Nanobody recognition of an I42 family protease inhibitor

A phenylalanine on a strand near the target's N-terminus lay at the center of this site, approached by all three binding loops of the starting nanobody. The target was a protease inhibitor I42 family protein from an unclassified Kitasatospora. All structures and binding effects described here were computed, and only experiments could confirm them.

Target sequence: MTSVTAPTQFLVLSEADLDKPLQVQLNGLVVVDLETNPSIGSDWRYEPLIGVPEQFELLSDAELSGKTPGSSGAHTFLFRAVRPGGGELRFQHELRGKPDGKPIQFTIKVVQPNT

Starting binder sequence: QVKLEESGGGLVQAGGSLRLSCAASERIPGEKFSAWFRQAPGAEREFVAVITWNGLVTYYADSVKGRFTISRDNAKVTVYLQMNNLKREDTAVYFCAVTLKSEFELIPEDFDYWGQGTQVTVSS

Predicted complex (target, then binder):
Amino acid sequence: MTSVTAPTQFLVLSEADLDKPLQVQLNGLVVVDLETNPSIGSDWRYEPLIGVPEQFELLSDAELSGKTPGSSGAHTFLFRAVRPGGGELRFQHELRGKPDGKPIQFTIKVVQPNT
Amino acid sequence: QVKLEESGGGLVQAGGSLRLSCAASERIPGEKFSAWFRQAPGAEREFVAVITWNGLVTYYADSVKGRFTISRDNAKVTVYLQMNNLKREDTAVYFCAVTLKSEFELIPEDFDYWGQGTQVTVSS
């Protein structure tokens, strides 16, 4: 008996993708990889909009705090697309725990794999 | 030209463990994910596990969750697959692969670099 499960899709985003038209299939995974600078307290916080139906579920996030020579820091988030339609992933840059600048957001259409 | 080489395969009894390694001959510019796939006799090549270039995100096929762990050592340009509690159903040739794509499915066609494979055989 063969498996009929649709293949898992990944969409990998960085700040370079902020102005691009983006889409992902329902049940697909979105990785958002944001650069940090731990030495000055630079980090990113996921900031969902309150009261808006969510197209994405945060599954995990992790922050690179290692001592790899020459590497910058990173905060990487993993989401699953859980509802069709136009959605947003919104992030606030922080310096030493305080908001720095305006939030960024990725606008991503969640599409159904059939039709 | 980048080459991927798997090692660590062999014969192991059910319930045992193996650790596979995938060494790249040099860094792969633009790497997004490294993955392990496997192919049992008479079957299609199937996804096993995937890890991002920076090691922060992993994802596993349901059949191996809790038993297999993918990891990487970027200083050595090497990706690992720790396989515990092996079952006869895990018998396959295991391939490592890398994709440069920012949008892809966990299917062989979407991966850009491949190793030659290493045999894992789980007895009894």
């Amino acid at each position: 008996m063969t498996s009929v499960t649709a293949p898992t899709q990944f969409l990998v985003l960085s700040e370079a993708d902020l102005d691009k038209p983006l889409q992902v299939q329902l049940n697909g995974l979105v990785v958002v990889d944001l650069e940090t600078n731990p030495s000055i307290g630079s980090d990113w916080r996921y900031e969902p909009l309150i009261g808006v139906p969510e197209q994405f579920e945060l599954l995990s996030d992790a922050e690179l705090s290692g001592k790899t020579p020459g590497s910058s820091g990173a905060h990487t988030f993993l989401f699953r697309a859980v509802r069709p339609g136009g959605g947003e992933l919104r992030f606030q840059h922080e310096l030493r725990g305080k908001p720095d600048g305006k939030p960024i957001q990725f606008t991503i259409k969640v599409v159904q794999p059939n039709t | 030209q980048v080459k991927l080489e798997e090692s660590g395969g062999g014969l192991v009894q059910a319930g045992g463990s193996l650790r596979l390694s995938c060494a790249a001959s040099e860094r792969i510019p633009g790497e997004k994910f490294s993955a392990w796939f496997r192919q049992a006799p008479g079957a299609e090549r199937e996804f096993v596990a995937v890890i991002t270039w920076n090691g922060l995100v992993t994802y596993y096929a349901d059949s191996v969750k809790g038993r297999f762990t993918i990891s990487r050592d970027n200083a050595k340009v090497t990706v690992y697959l720790q396989m515990n509690n092996l079952k006869r159903e895990d018998t396959a040739v295991y391939f490592c692969a890398v994709t440069l794509k920012s949008e892809f499915e966990l299917i062989p066609e979407d991966f850009d670099y491949w190793g030659q494979g290493t045999q894992v055989t789980v007895s009894s």

Residues are numbered sequentially along each chain, without an antibody numbering scheme. The binder's CDR3 ran alongside the target strand, with S102, F104 and L106 forming backbone hydrogen bonds to target V12, F10 and T8, respectively. Binder F33, V50, Y59, F104 and L106 surrounded that phenylalanine, F10, and CDR2 extended over neighboring target strands. Each variant was made from, and compared with, the best design up to that point, called the template.

1. Y59->P in CDR2 and I107->Y in CDR3 were together computed to be strongly unfavorable. Y59 had covered target T8, F10 and L29, whereas proline reached only L29, and nearby CDR2 contacts shifted. Position 107 touched target P7 with either side chain. Losing the aromatic cover over F10 was a plausible cause, although the edits were not tested separately.

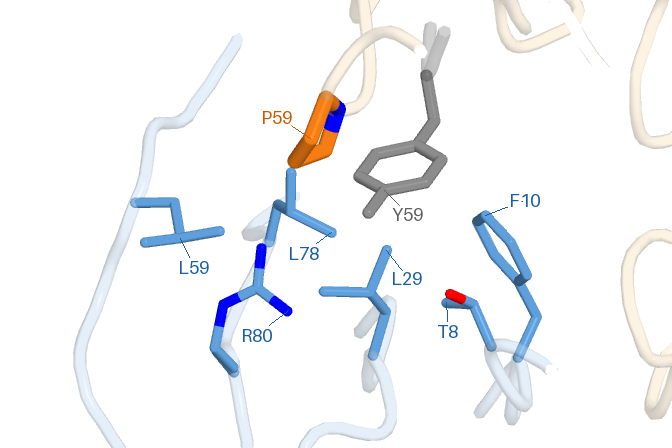
Y59->P near target T8, F10 and L29, with the old side chain gray, the new one orange and target residues blue. Dashes in these pictures mark polar contacts in a single prediction; the text follows the consensus of the predictions, so the two can differ.

2. The CDR3 edit L106->Y was expected to hurt binding badly. Leucine had lain against target T8 and F10 while its backbone bonded to T8. The tyrosine variant could not be placed on the target with confidence, so its contacts were unknown. The rigid ring may have been too large for this space.

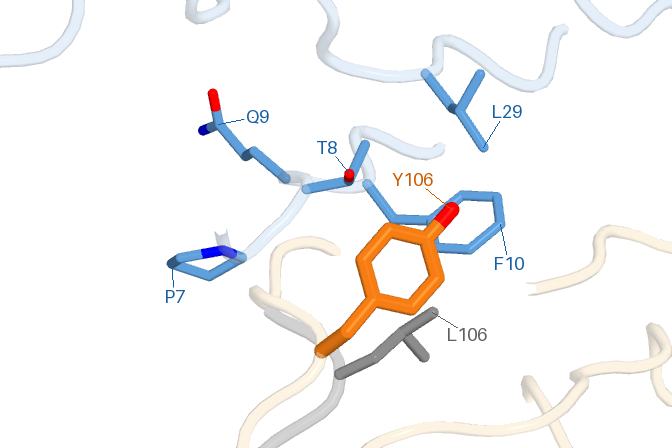
L106->Y with target T8, F10 and L29.

3. E103->L, in CDR3, was computed to be favorable. Glutamate had hydrogen-bonded to target Q9 and touched L11. Leucine gave up the bond but packed against both residues, and binder F33 gained contact with target V31. Covering this patch with a nonpolar group was probably worth more than an exposed hydrogen bond. L103 entered the template.

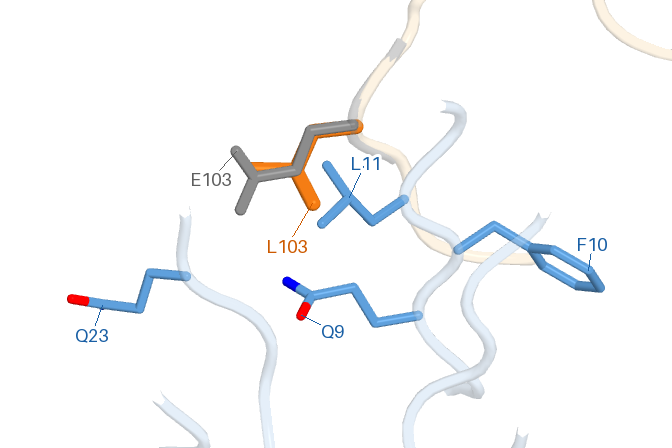
E103->L beside target Q9 and L11.

4. The CDR3 pair S102->K and E105->N was expected to help. Lysine preserved the backbone bond to target V12, leaned on that residue and formed a salt bridge with target D17. Asparagine stayed against target P7 and Q9, trading contact with T8 for a hydrogen bond to Q9. Binder W53 also reached target V12 and D33. Either edit could have supplied the gain, and both were carried forward.

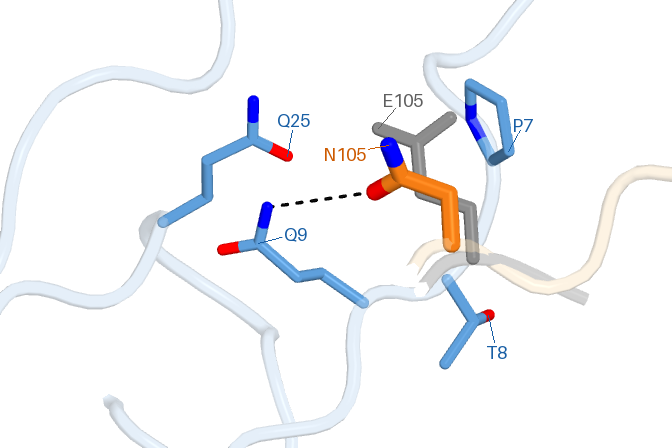
E105->N beside target P7, T8 and Q9.

5. Combining L103->K with F104->Y in CDR3 was computed to be highly unfavorable. Lysine still lay on target Q9 and L11 and added a hydrogen bond to the Q23 backbone, while tyrosine retained the backbone bond and packing with target F10. The contacts did not explain the decline. Both edits put polar groups into nonpolar contacts, where shedding water may have been costly.

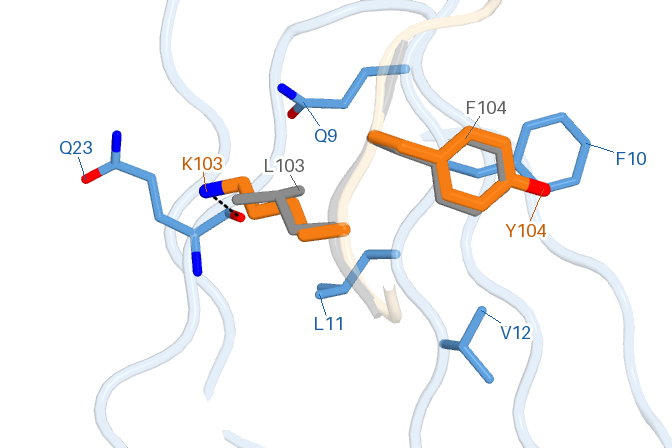
L103->K and F104->Y with target Q9, F10, L11 and Q23.

6. With K102->L, the change was expected to hurt. The backbone bond to target V12 survived, but the packing on V12 and the salt bridge to D17 disappeared. The shorter, branched leucine apparently could not make up for lysine's reach.

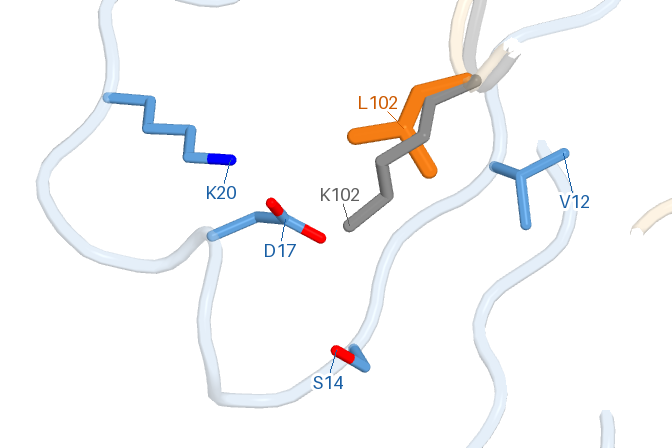
K102->L near target V12 and D17.

7. At the same position, K102->M was computed to be about neutral. Methionine kept the backbone bond to target V12 and replaced the salt bridge with packing against target L11 and D17. Binder W53 left target V12 and hydrogen-bonded to D33. A long, flexible side chain thus seemed able to serve here even without a charge. The template kept K102.

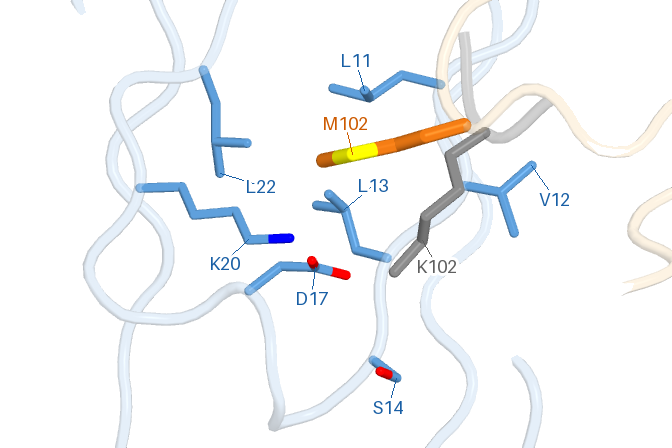
K102->M with target L11, V12 and D17.

8. L56->I in CDR2, joined by F104->R in CDR3, was expected to hurt severely. Isoleucine maintained contact with target A62, L64 and T76 but lost E63. Arginine held the backbone bond to target F10 without packing on its ring, and binder Y59 lost contact with target T8 and F10. Disruption of the aromatic cluster seemed the likelier cause, though isoleucine may have contributed.

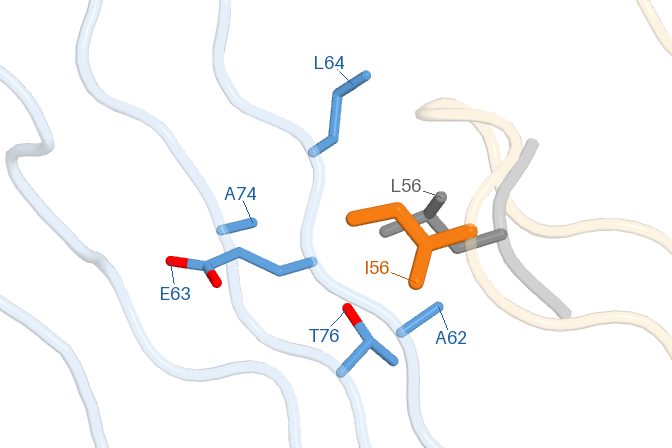
L56->I against target A62, E63, L64 and T76.

9. K102->S and L103->E, which restored the starting residues at these positions, were computed to be unfavorable. Serine retained only the backbone bond to target V12, leaving D17 without its salt bridge. Glutamate again hydrogen-bonded to target Q9, while binder N105 lost its own bond to that residue. The two side chains may have competed for Q9.

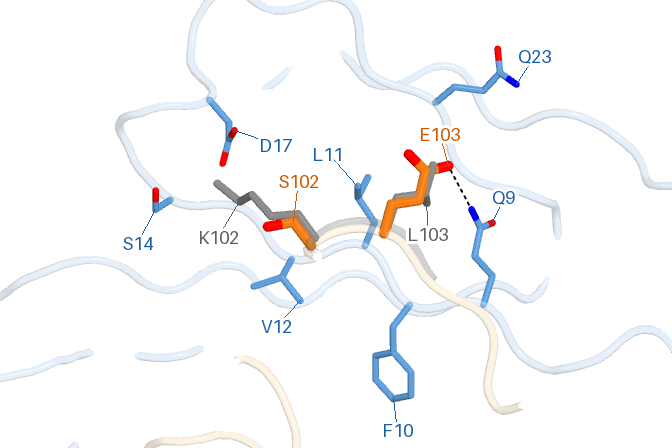
K102->S and L103->E with target Q9, L11, V12 and D17.

10. A single CDR3 edit, I107->R, was expected to hurt greatly. Isoleucine had rested on target P7, but arginine found no lasting contact, and the adjacent binder L106 stopped packing on target T8. Proline offers a nonpolar ring and no charged partner, so this end of the loop probably depended on a hydrophobic contact.

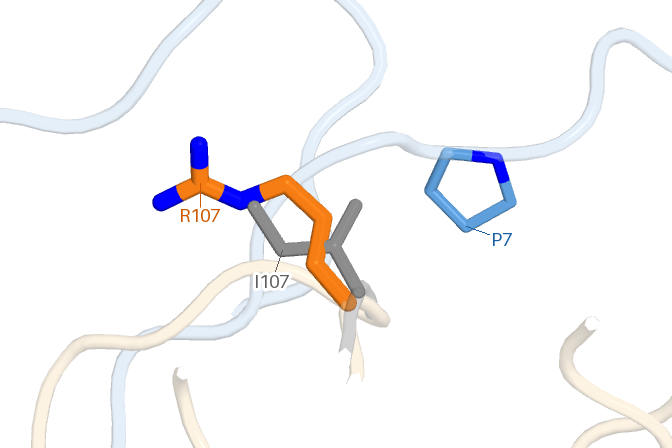
I107->R near target P7.

11. K32->L in CDR1 with L106->V in CDR3 was computed to make little difference. Leucine packed on target V12, which lysine had only grazed. Valine preserved the backbone bond to target T8 and the packing on T8 and F10, and binder Y59 gained a hydrogen bond to T8. A smaller aliphatic residue appeared acceptable at 106, although opposing effects could have canceled. Neither edit was retained.

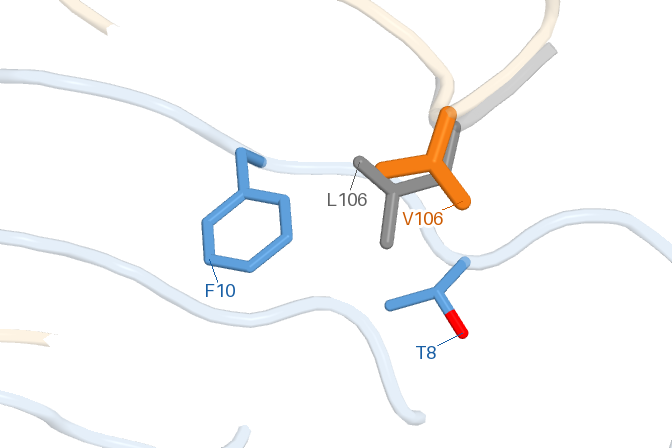
L106->V against target T8 and F10.

12. Two CDR2 edits, N54->Q and V57->P, were jointly expected to hurt. Glutamine exchanged the hydrogen bond to target T76 for one to D33 and touched L64. Proline kept contact with target V31 and L78 and added T76. Between them, however, binder L56 lost its hold on target L64 and T76. Either the longer amide or proline's constrained backbone might have disturbed the loop.

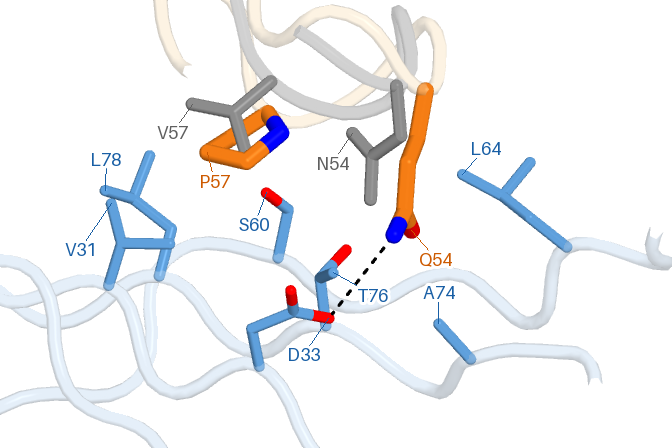
N54->Q and V57->P with target V31, D33, L64, T76 and L78.

13. For L103->Y, the computed effect was strongly unfavorable. Tyrosine packed on target Q9 and L11 as leucine had, and also hydrogen-bonded to Q9. Meanwhile binder N105 lost its bond to Q9, and binder V57 lost contact with target V31. As with glutamate, engaging Q9 from position 103 may have displaced N105, and the ring's bulk may have added strain.

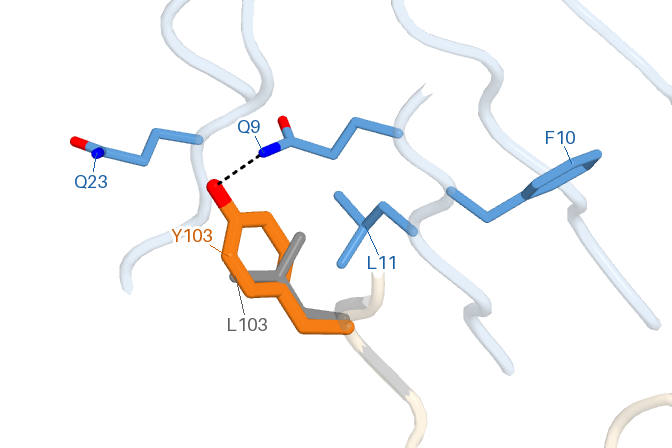
L103->Y beside target Q9 and L11.

14. T52->N, in CDR2, was expected to help. Threonine had made no consistent target contact, and asparagine only brushed target V31, D33 and T76. Binder W53 exchanged packing on target V12 and D33 for a hydrogen bond to D33, while binder K102 shifted its packing from V12 to D17. The benefit may have been indirect, through the positioning of the loop. N52 joined the template.

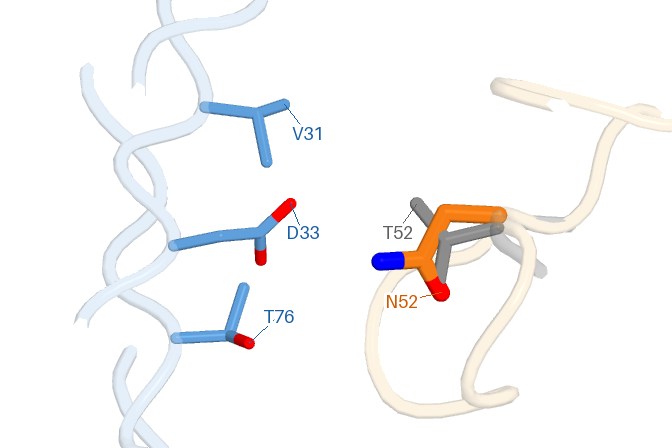
T52->N near target V31, D33 and T76.

15. In CDR3, F104->H was computed to be unfavorable by a wide margin. Histidine kept both the backbone bond and the packing with target F10, and the only lost contact was between binder F33 and target V31. So small a change in contacts hardly explained the result. The more polar ring probably suited F10 poorly, in keeping with the variants containing tyrosine or arginine here.

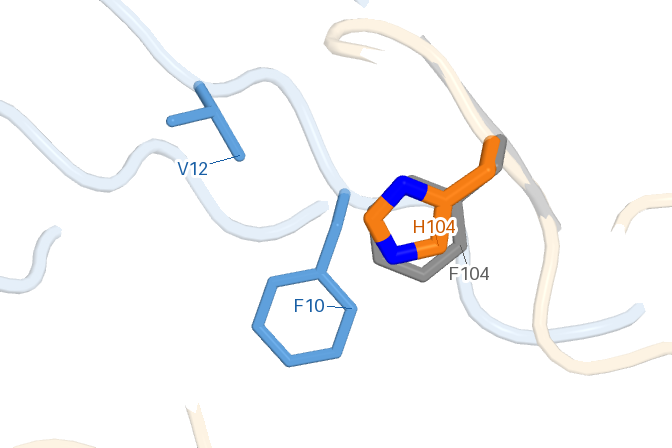
F104->H with target F10 and V12.

16. F33->Y in CDR1 together with K102->Y in CDR3 was expected to hurt substantially. Y33 remained on target F10 and V12 but lost V31. Y102 kept the backbone bond to target V12 and touched L11, yet no longer engaged D17. CDR2 also lost contact with target E63 and L78. A buried hydroxyl at 33 or the loss of reach at 102 could have been responsible.

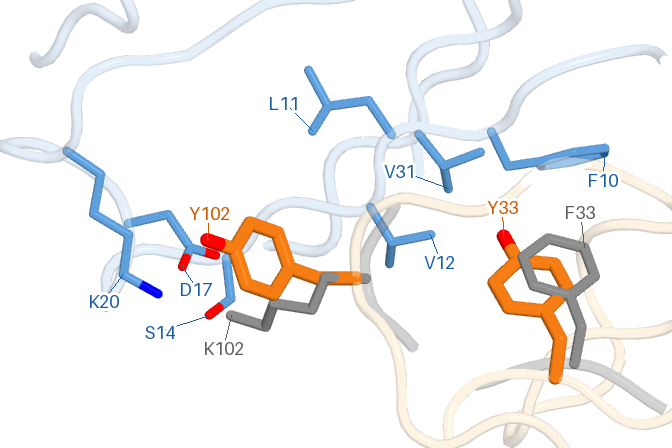
F33->Y and K102->Y with target F10, L11, V12, D17 and V31.

17. The edit L106->G was computed to be unfavorable. Glycine maintained the backbone bond to target T8 but had no side chain to pack on T8 or F10. Binder F33 also lost contact with F10, and binder K102 moved its packing from target D17 back to V12. Backbone pairing alone seemed insufficient here, and glycine may also have loosened the loop.

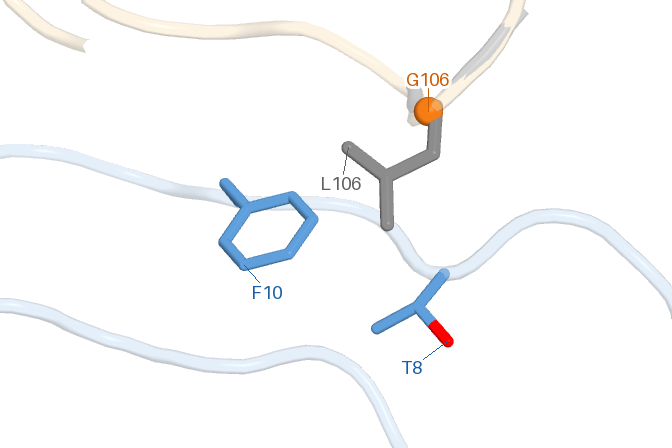
L106->G beside target T8 and F10.

The best design overall was the template from variant 14, carrying T52->N, S102->K, E103->L and E105->N. It was predicted to bind far better than the starting nanobody, with a confidently modelled interface.

Final binder sequence: QVKLEESGGGLVQAGGSLRLSCAASERIPGEKFSAWFRQAPGAEREFVAVINWNGLVTYYADSVKGRFTISRDNAKVTVYLQMNNLKREDTAVYFCAVTLKKLFNLIPEDFDYWGQGTQVTVSS

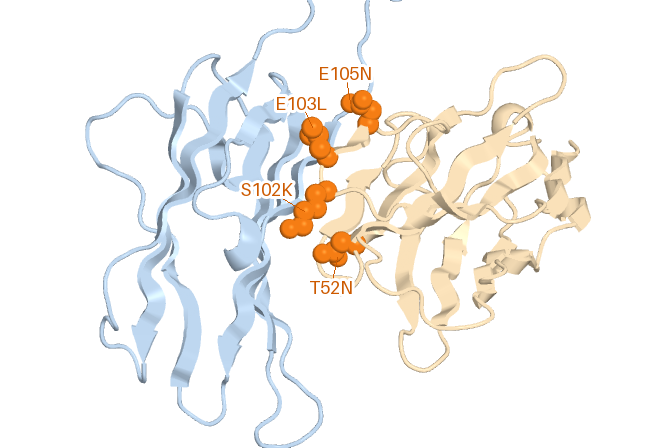
The final complex, with the target pale blue, the binder pale orange and side chains that differ from the start as orange spheres.

The predictions favored a binder whose CDR3 paired with the backbone of target T8, F10 and V12 and enclosed F10 in nonpolar side chains. That meant phenylalanine at binder position 104 and a medium-sized aliphatic residue at 106, with F33, V50 and Y59 retained around them. Leucine at 103 suited target Q9 and L11, and isoleucine at 107 suited P7. Position 102 favored a long, flexible residue that reached target D17, either lysine or methionine, while N105 supplied a hydrogen bond to Q9. In CDR2, the preferred arrangement had asparagine at 52, hydrogen bonds from W53 and N54 to target D33 and T76, and L56 and V57 packed on the neighboring strands.

The predictions argued against polar or charged replacements at binder positions 103, 104 and 107, and against either a bulky ring or no side chain at 106. Prolines in CDR2 also fared poorly, though only in combined edits. New hydrogen bonds generally did not appear to repay a disturbance of the nonpolar packing.